# Editing a nanobody against holo-[acyl-carrier-protein] synthase

The target is holo-[acyl-carrier-protein] synthase from Deltaproteobacteria bacterium ADurb.BinA179.

Target sequence: MIIGVGIDIVDAGRISALLNKHGERFQQRVFTREEILYCRRMRDPSLHFSARFAAKEAAAKALGTGFSKGIRFIDIEVSHTGGTPKILFHNRARRIADDLGVSTAHVSISHEHLMAVAIVILEKIP

Starting nanobody, numbered sequentially along the chain: QVQLVESGGGLVQAEGSLRLSCLVSGDVFFYGYLGWYRQAPGKQREFVARIYFSGSADYADSVRGRFTISKDNSKKTLYLQMGSLQPEDTAVYYCRLTLDGPYWGQGTQVTVSS

Every structure and outcome here comes from computational prediction and assessment of the interface, not from measurement.

## CDR3 and the target's R29

The first mutant was L99W, in CDR3, where the leucine rested against the target's R29. The predicted loss was large. The model could not place the nanobody with confidence, so there were no contacts to interpret, though tryptophan may simply have been too bulky.

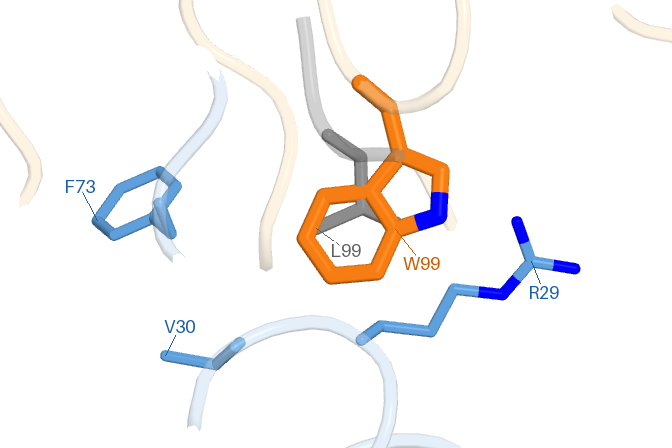
L99W near the target's R29, V30 and F73, with the old side chain gray, the new one orange and target residues blue. Here and below, any dashes link polar atoms that lie close in one sampled model; the description keeps to bonds found in a majority of the models.

## CDR2 and its neighbors on the target

F53Y added a hydroxyl to a CDR2 ring nestled among the target's V10, R14, I15, L18 and F53, while its backbone hydrogen-bonded to R14 and E57. The mutant ranked far lower, with no reliable binding geometry. This largely hydrophobic pocket may have lacked room or a partner for the hydroxyl.

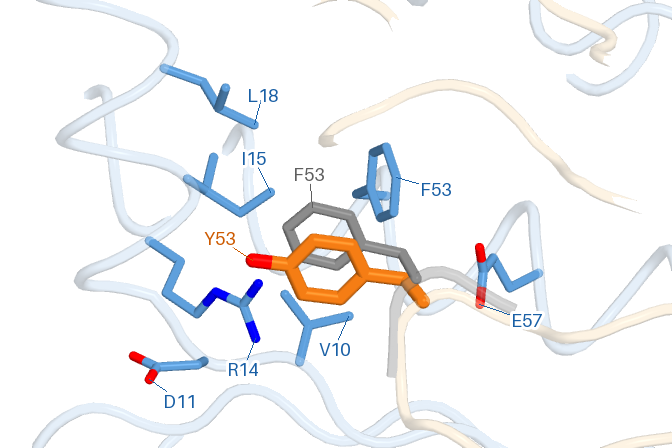
F53Y amid the target's V10, R14, I15, L18, F53 and E57.

S56W replaced a serine that hydrogen-bonded to the target's K61. The ranking hardly moved. Tryptophan lay against K61 instead, while the binder's S54 lost its hydrogen bond to the target's D8 and the binder's K71 no longer sat near the like-charged R14. These changes may have canceled out, and the serine stayed.

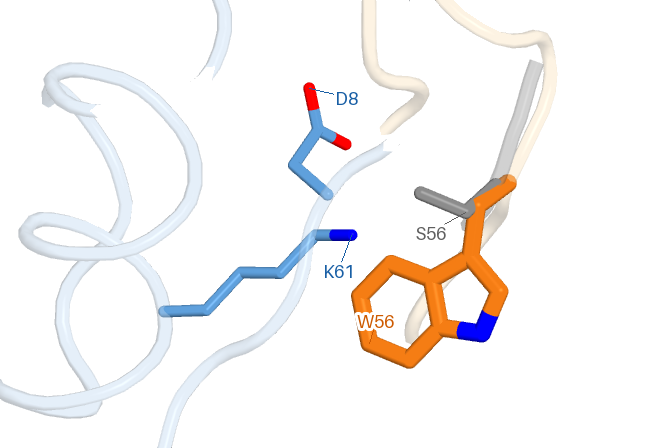
S56W with the target's D8 and K61.

R50L changed an arginine that lay along the target's T65 and G66 and hydrogen-bonded to the T65 backbone. The calculation strongly disfavored it and found no dependable pose. Leucine's side chain cannot donate a hydrogen bond, which may explain the result.

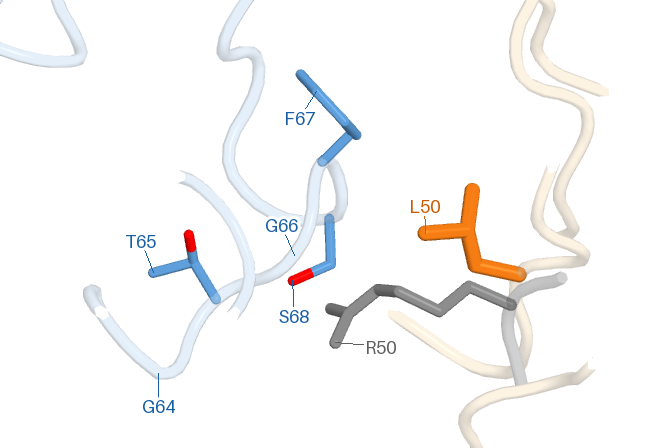
R50L beside the target loop from G64 to S68.

F53M put a flexible chain in place of the ring that sat among the target's V10, R14, I15, L18 and F53. This edit was expected to hurt. Methionine kept the backbone hydrogen bonds and touched I15, L18 and the target's F53, but no longer packed against V10 or R14, suggesting a less well filled pocket. The binder's Y103 also lost its hydrogen bond to the target's R29.

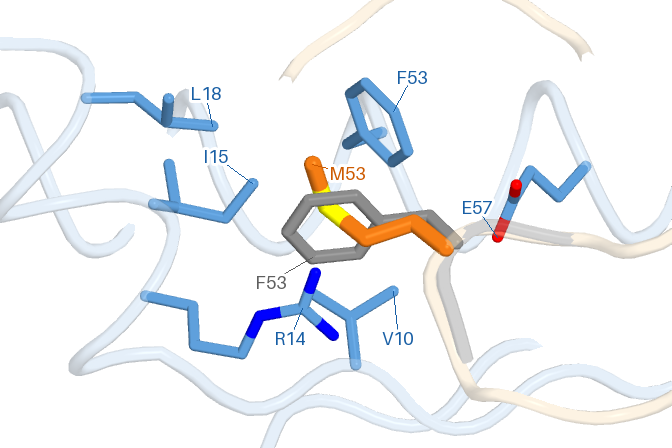
F53M among the target's V10, R14, I15, L18, F53 and E57.

D58E lengthened a CDR2 aspartate that had no consistent contact with the target. The mutant ranked higher and became the incumbent. Glutamate only grazed the target's K61. Bringing a negative charge nearer that lysine might help, but so faint a contact does not establish the cause.

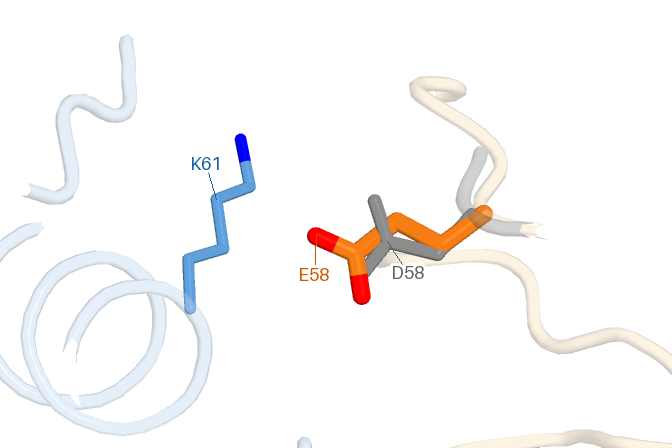
D58E and the target's K61.

## CDR1 and the helix bearing K21

F30D swapped a CDR1 phenylalanine, which just brushed the target's L18, for an aspartate. The result was a predicted gain, and the edit was carried forward alongside D58E. D30 formed a salt bridge with the target's K21 and a hydrogen bond with H22, so an acid appeared to suit this polar patch better than an underused ring.

Elsewhere, the binder's D27 gave up its own bridge to K21, Y31 gained contact with the target's V30, and the framework's K76 came near the like-charged K21.

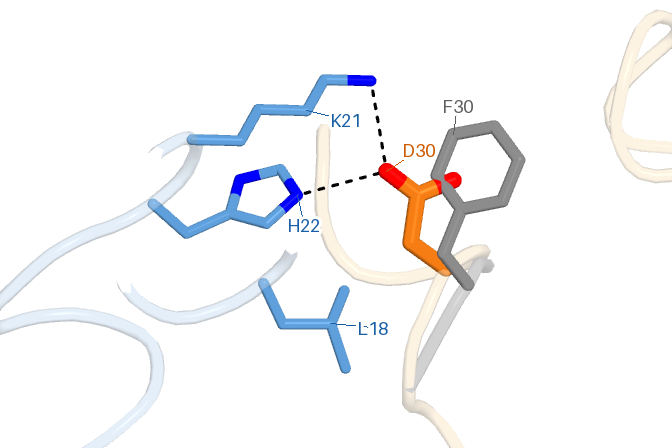
F30D facing the target's L18, K21 and H22.

## Around the target's R29 and the F67 loop

L99V shortened the CDR3 leucine, which in the incumbent touched the target's R29 and F73. The calculation favored it, and it was kept. Valine still leaned on R29, and its backbone now hydrogen-bonded to the backbone of F73. Together with L99W, this suggested that a compact side chain lets the main chains approach each other.

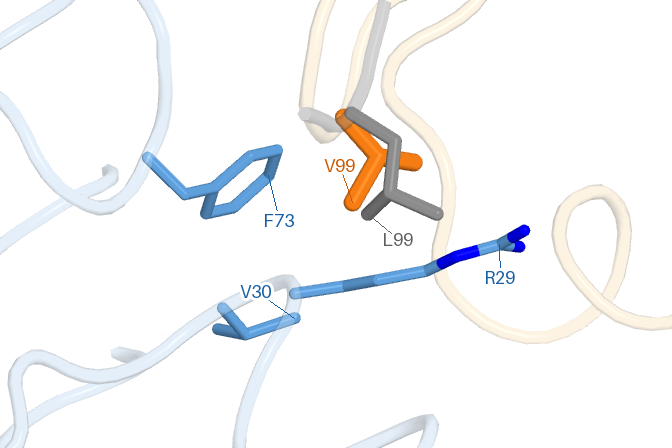
L99V with the target's R29, V30 and F73.

Next door, T98F replaced a threonine that pressed against the target's F67 and hydrogen-bonded to its backbone. By the model, this mutant was much less likely to bind. The ring met the target's I71 and R72 instead. The binder's D27 and V28 lost their contacts with R29, and its R96 left S68. Trading a small polar anchor for bulk probably shifted the surrounding interface.

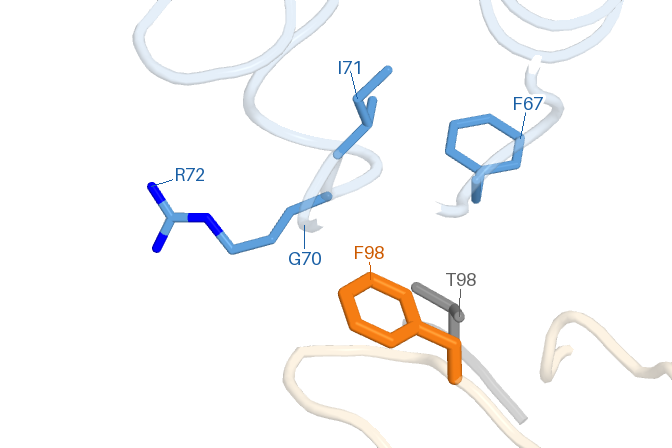
T98F near the target's F67, G70, I71 and R72.

V28A trimmed a CDR1 valine that rested on the target's R29. It made little predicted difference, and the incumbent stood. Alanine scarcely reached R29, which suggested that the valine's contact contributed little.

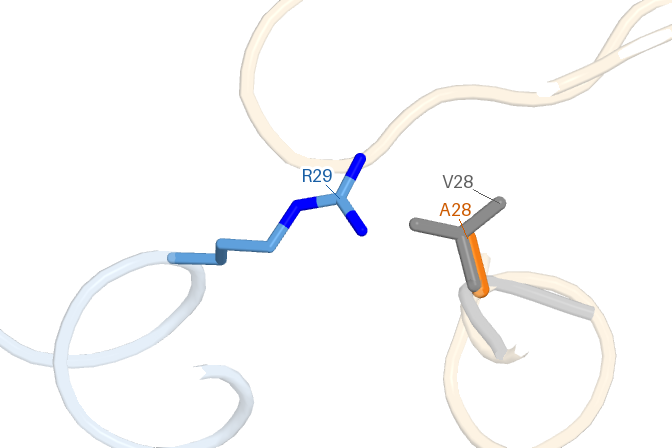
V28A next to the target's R29.

## The hydrophobic pocket and the surface around G66

F53L offered a branched aliphatic side chain to the pocket where phenylalanine met the target's V10, R14, I15, L18 and F53. It ranked much lower. The backbone hydrogen bonds survived, but leucine packed only against R14 and the target's F53. With tyrosine and methionine also disfavored, the pocket seemed to need phenylalanine's particular flat, nonpolar shape.

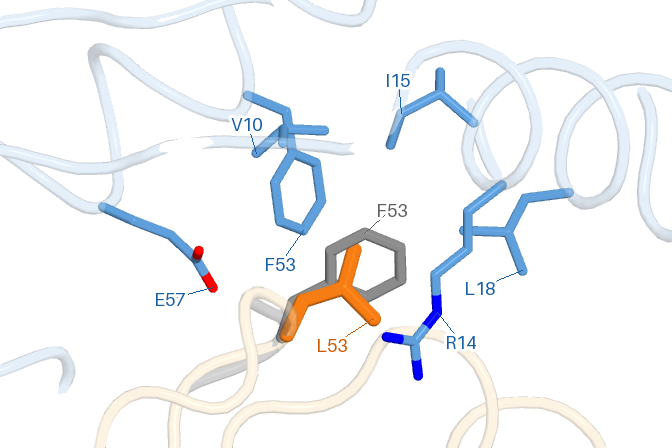
F53L among the target's V10, R14, I15, L18, F53 and E57.

Y52T shrank a CDR2 tyrosine that lay across the target's E57, K61 and G66. A large predicted loss followed. Threonine made no lasting contact, probably being too short. The binder's Y33 lost G66, R50 lost its hydrogen bond to T65, and D27 lost its salt bridge to R29, although Y103 gained a hydrogen bond to that arginine.

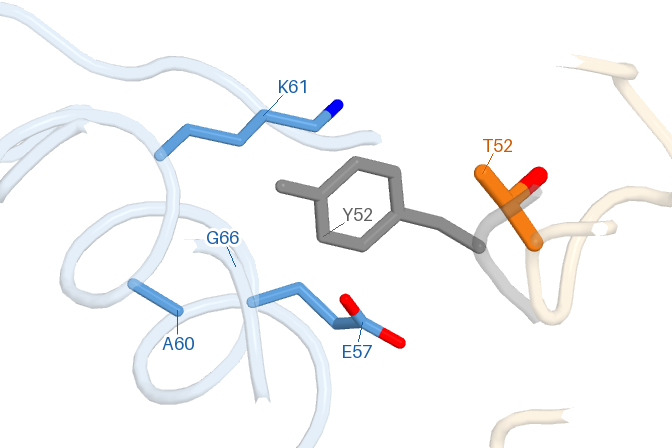
Y52T with the target's E57, A60, K61 and G66.

Y33M changed a CDR1 tyrosine that touched the target's G66, F67 and F73. This edit was expected to help, and it joined the incumbent. Methionine kept G66 and F67 but let go of F73, while the binder's Y31 gained contact with the target's F53. The slimmer side chain may have let CDR1 settle more snugly.

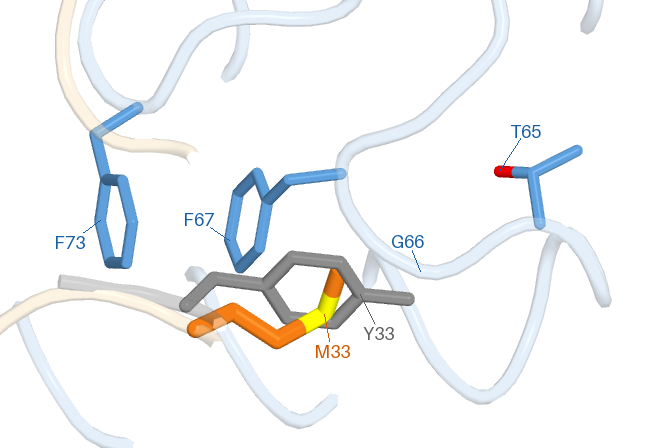
Y33M beside the target's T65, G66, F67 and F73.

Y52M tried methionine in place of the tyrosine spanning the target's E57, K61 and G66. It was heavily disfavored by the calculation. Methionine reached E57, K61 and F67, but neither it nor the binder's R50 packed against G66. A flexible chain apparently could not stand in for the ring's broad face.

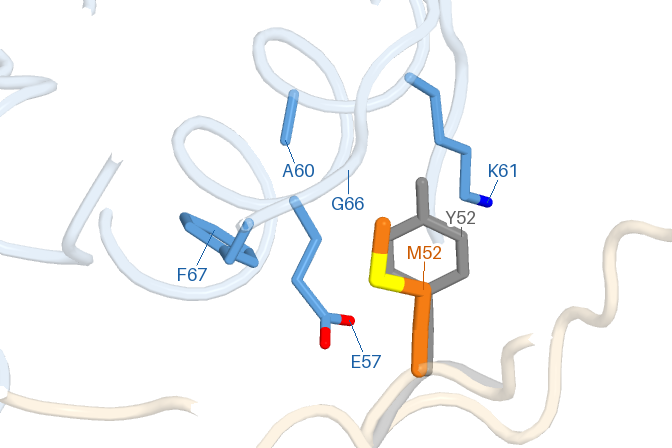
Y52M near the target's E57, A60, K61, G66 and F67.

Y52L put leucine where that same tyrosine met the target's E57, K61 and G66. The mutant fell far down the ranking. Leucine held no stable contact, so hydrophobicity alone seemed insufficient. CDR1 contacts shifted too: D30 traded packing on the target's L18 for H22, M33 picked up F73, and D27 and Y31 lost their polar links to R29.

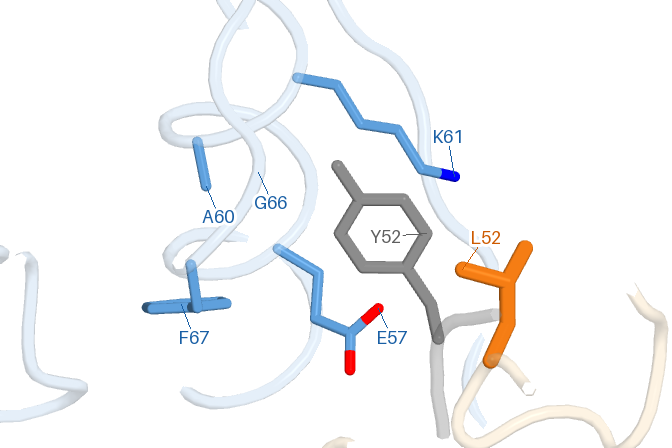
Y52L with the target's E57, A60, K61, G66 and F67.

Y52R introduced a positive charge in place of the ring's contacts with the target's E57, K61 and G66. The model judged it far less likely to bind. Arginine formed a salt bridge with E57, but also lay against the positively charged K61 and missed G66. The binder's D30 lost L18, and Y31 lost the target's F53 and its hydrogen bond to R29, while Y103 gained one. Repulsion may have contributed, but every replacement at position 52 lost the ring and its G66 contact, a likelier shared cause.

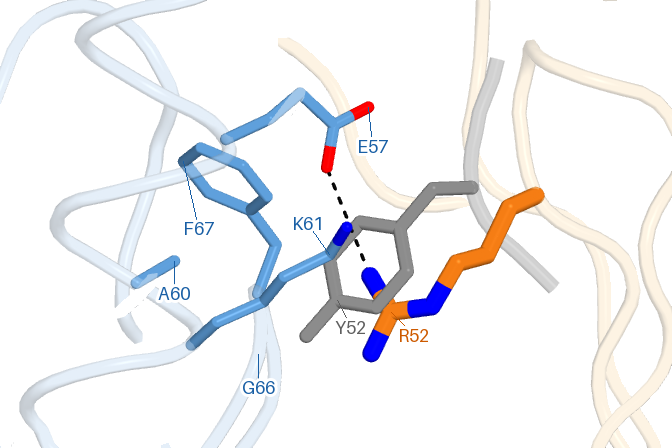
Y52R facing the target's E57, A60, K61, G66 and F67.

## The whole interface

The best design carried F30D/Y33M/D58E/L99V. It ranked far higher than the starting nanobody, and its interface was predicted with confidence.

Final sequence: QVQLVESGGGLVQAEGSLRLSCLVSGDVFDYGMLGWYRQAPGKQREFVARIYFSGSAEYADSVRGRFTISKDNSKKTLYLQMGSLQPEDTAVYYCRLTVDGPYWGQGTQVTVSS

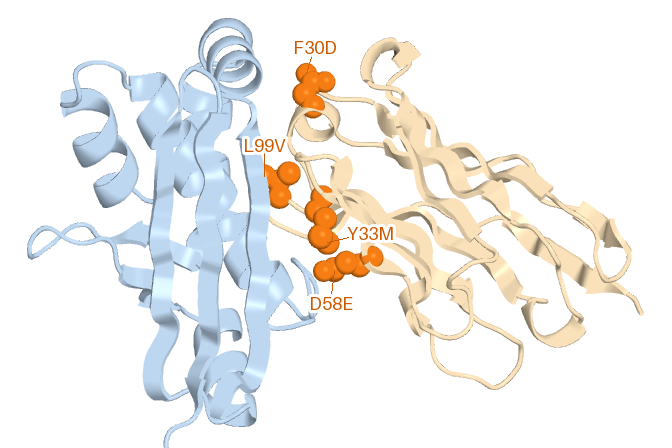
The final complex, with the target pale blue, the binder pale orange and side chains that differ from the start as orange spheres.

The predictions favored a CDR2 built on phenylalanine at 53 in the hydrophobic pocket, tyrosine at 52 across the target's E57, K61 and G66, and arginine at 50 reaching the T65 backbone. In CDR3, they favored a small hydrogen-bonding threonine at 98 against the target's F67 and a compact valine at 99.

In CDR1, the calculation preferred aspartate at 30 for the target's K21 and H22, and methionine at 33 against G66 and F67. The binder's Y31 packed broadly against the target's helices, and D27 and D100 paired with R29, though these positions were never varied. Glutamate at 58 was favored for less clear reasons, while 28 and 56 tolerated the edits tried.

The predictions argued against bulky rings at 98 and 99, against stripping the polar side chain from 50, and against replacing either ring at 52 or 53, even with something as similar as tyrosine for phenylalanine.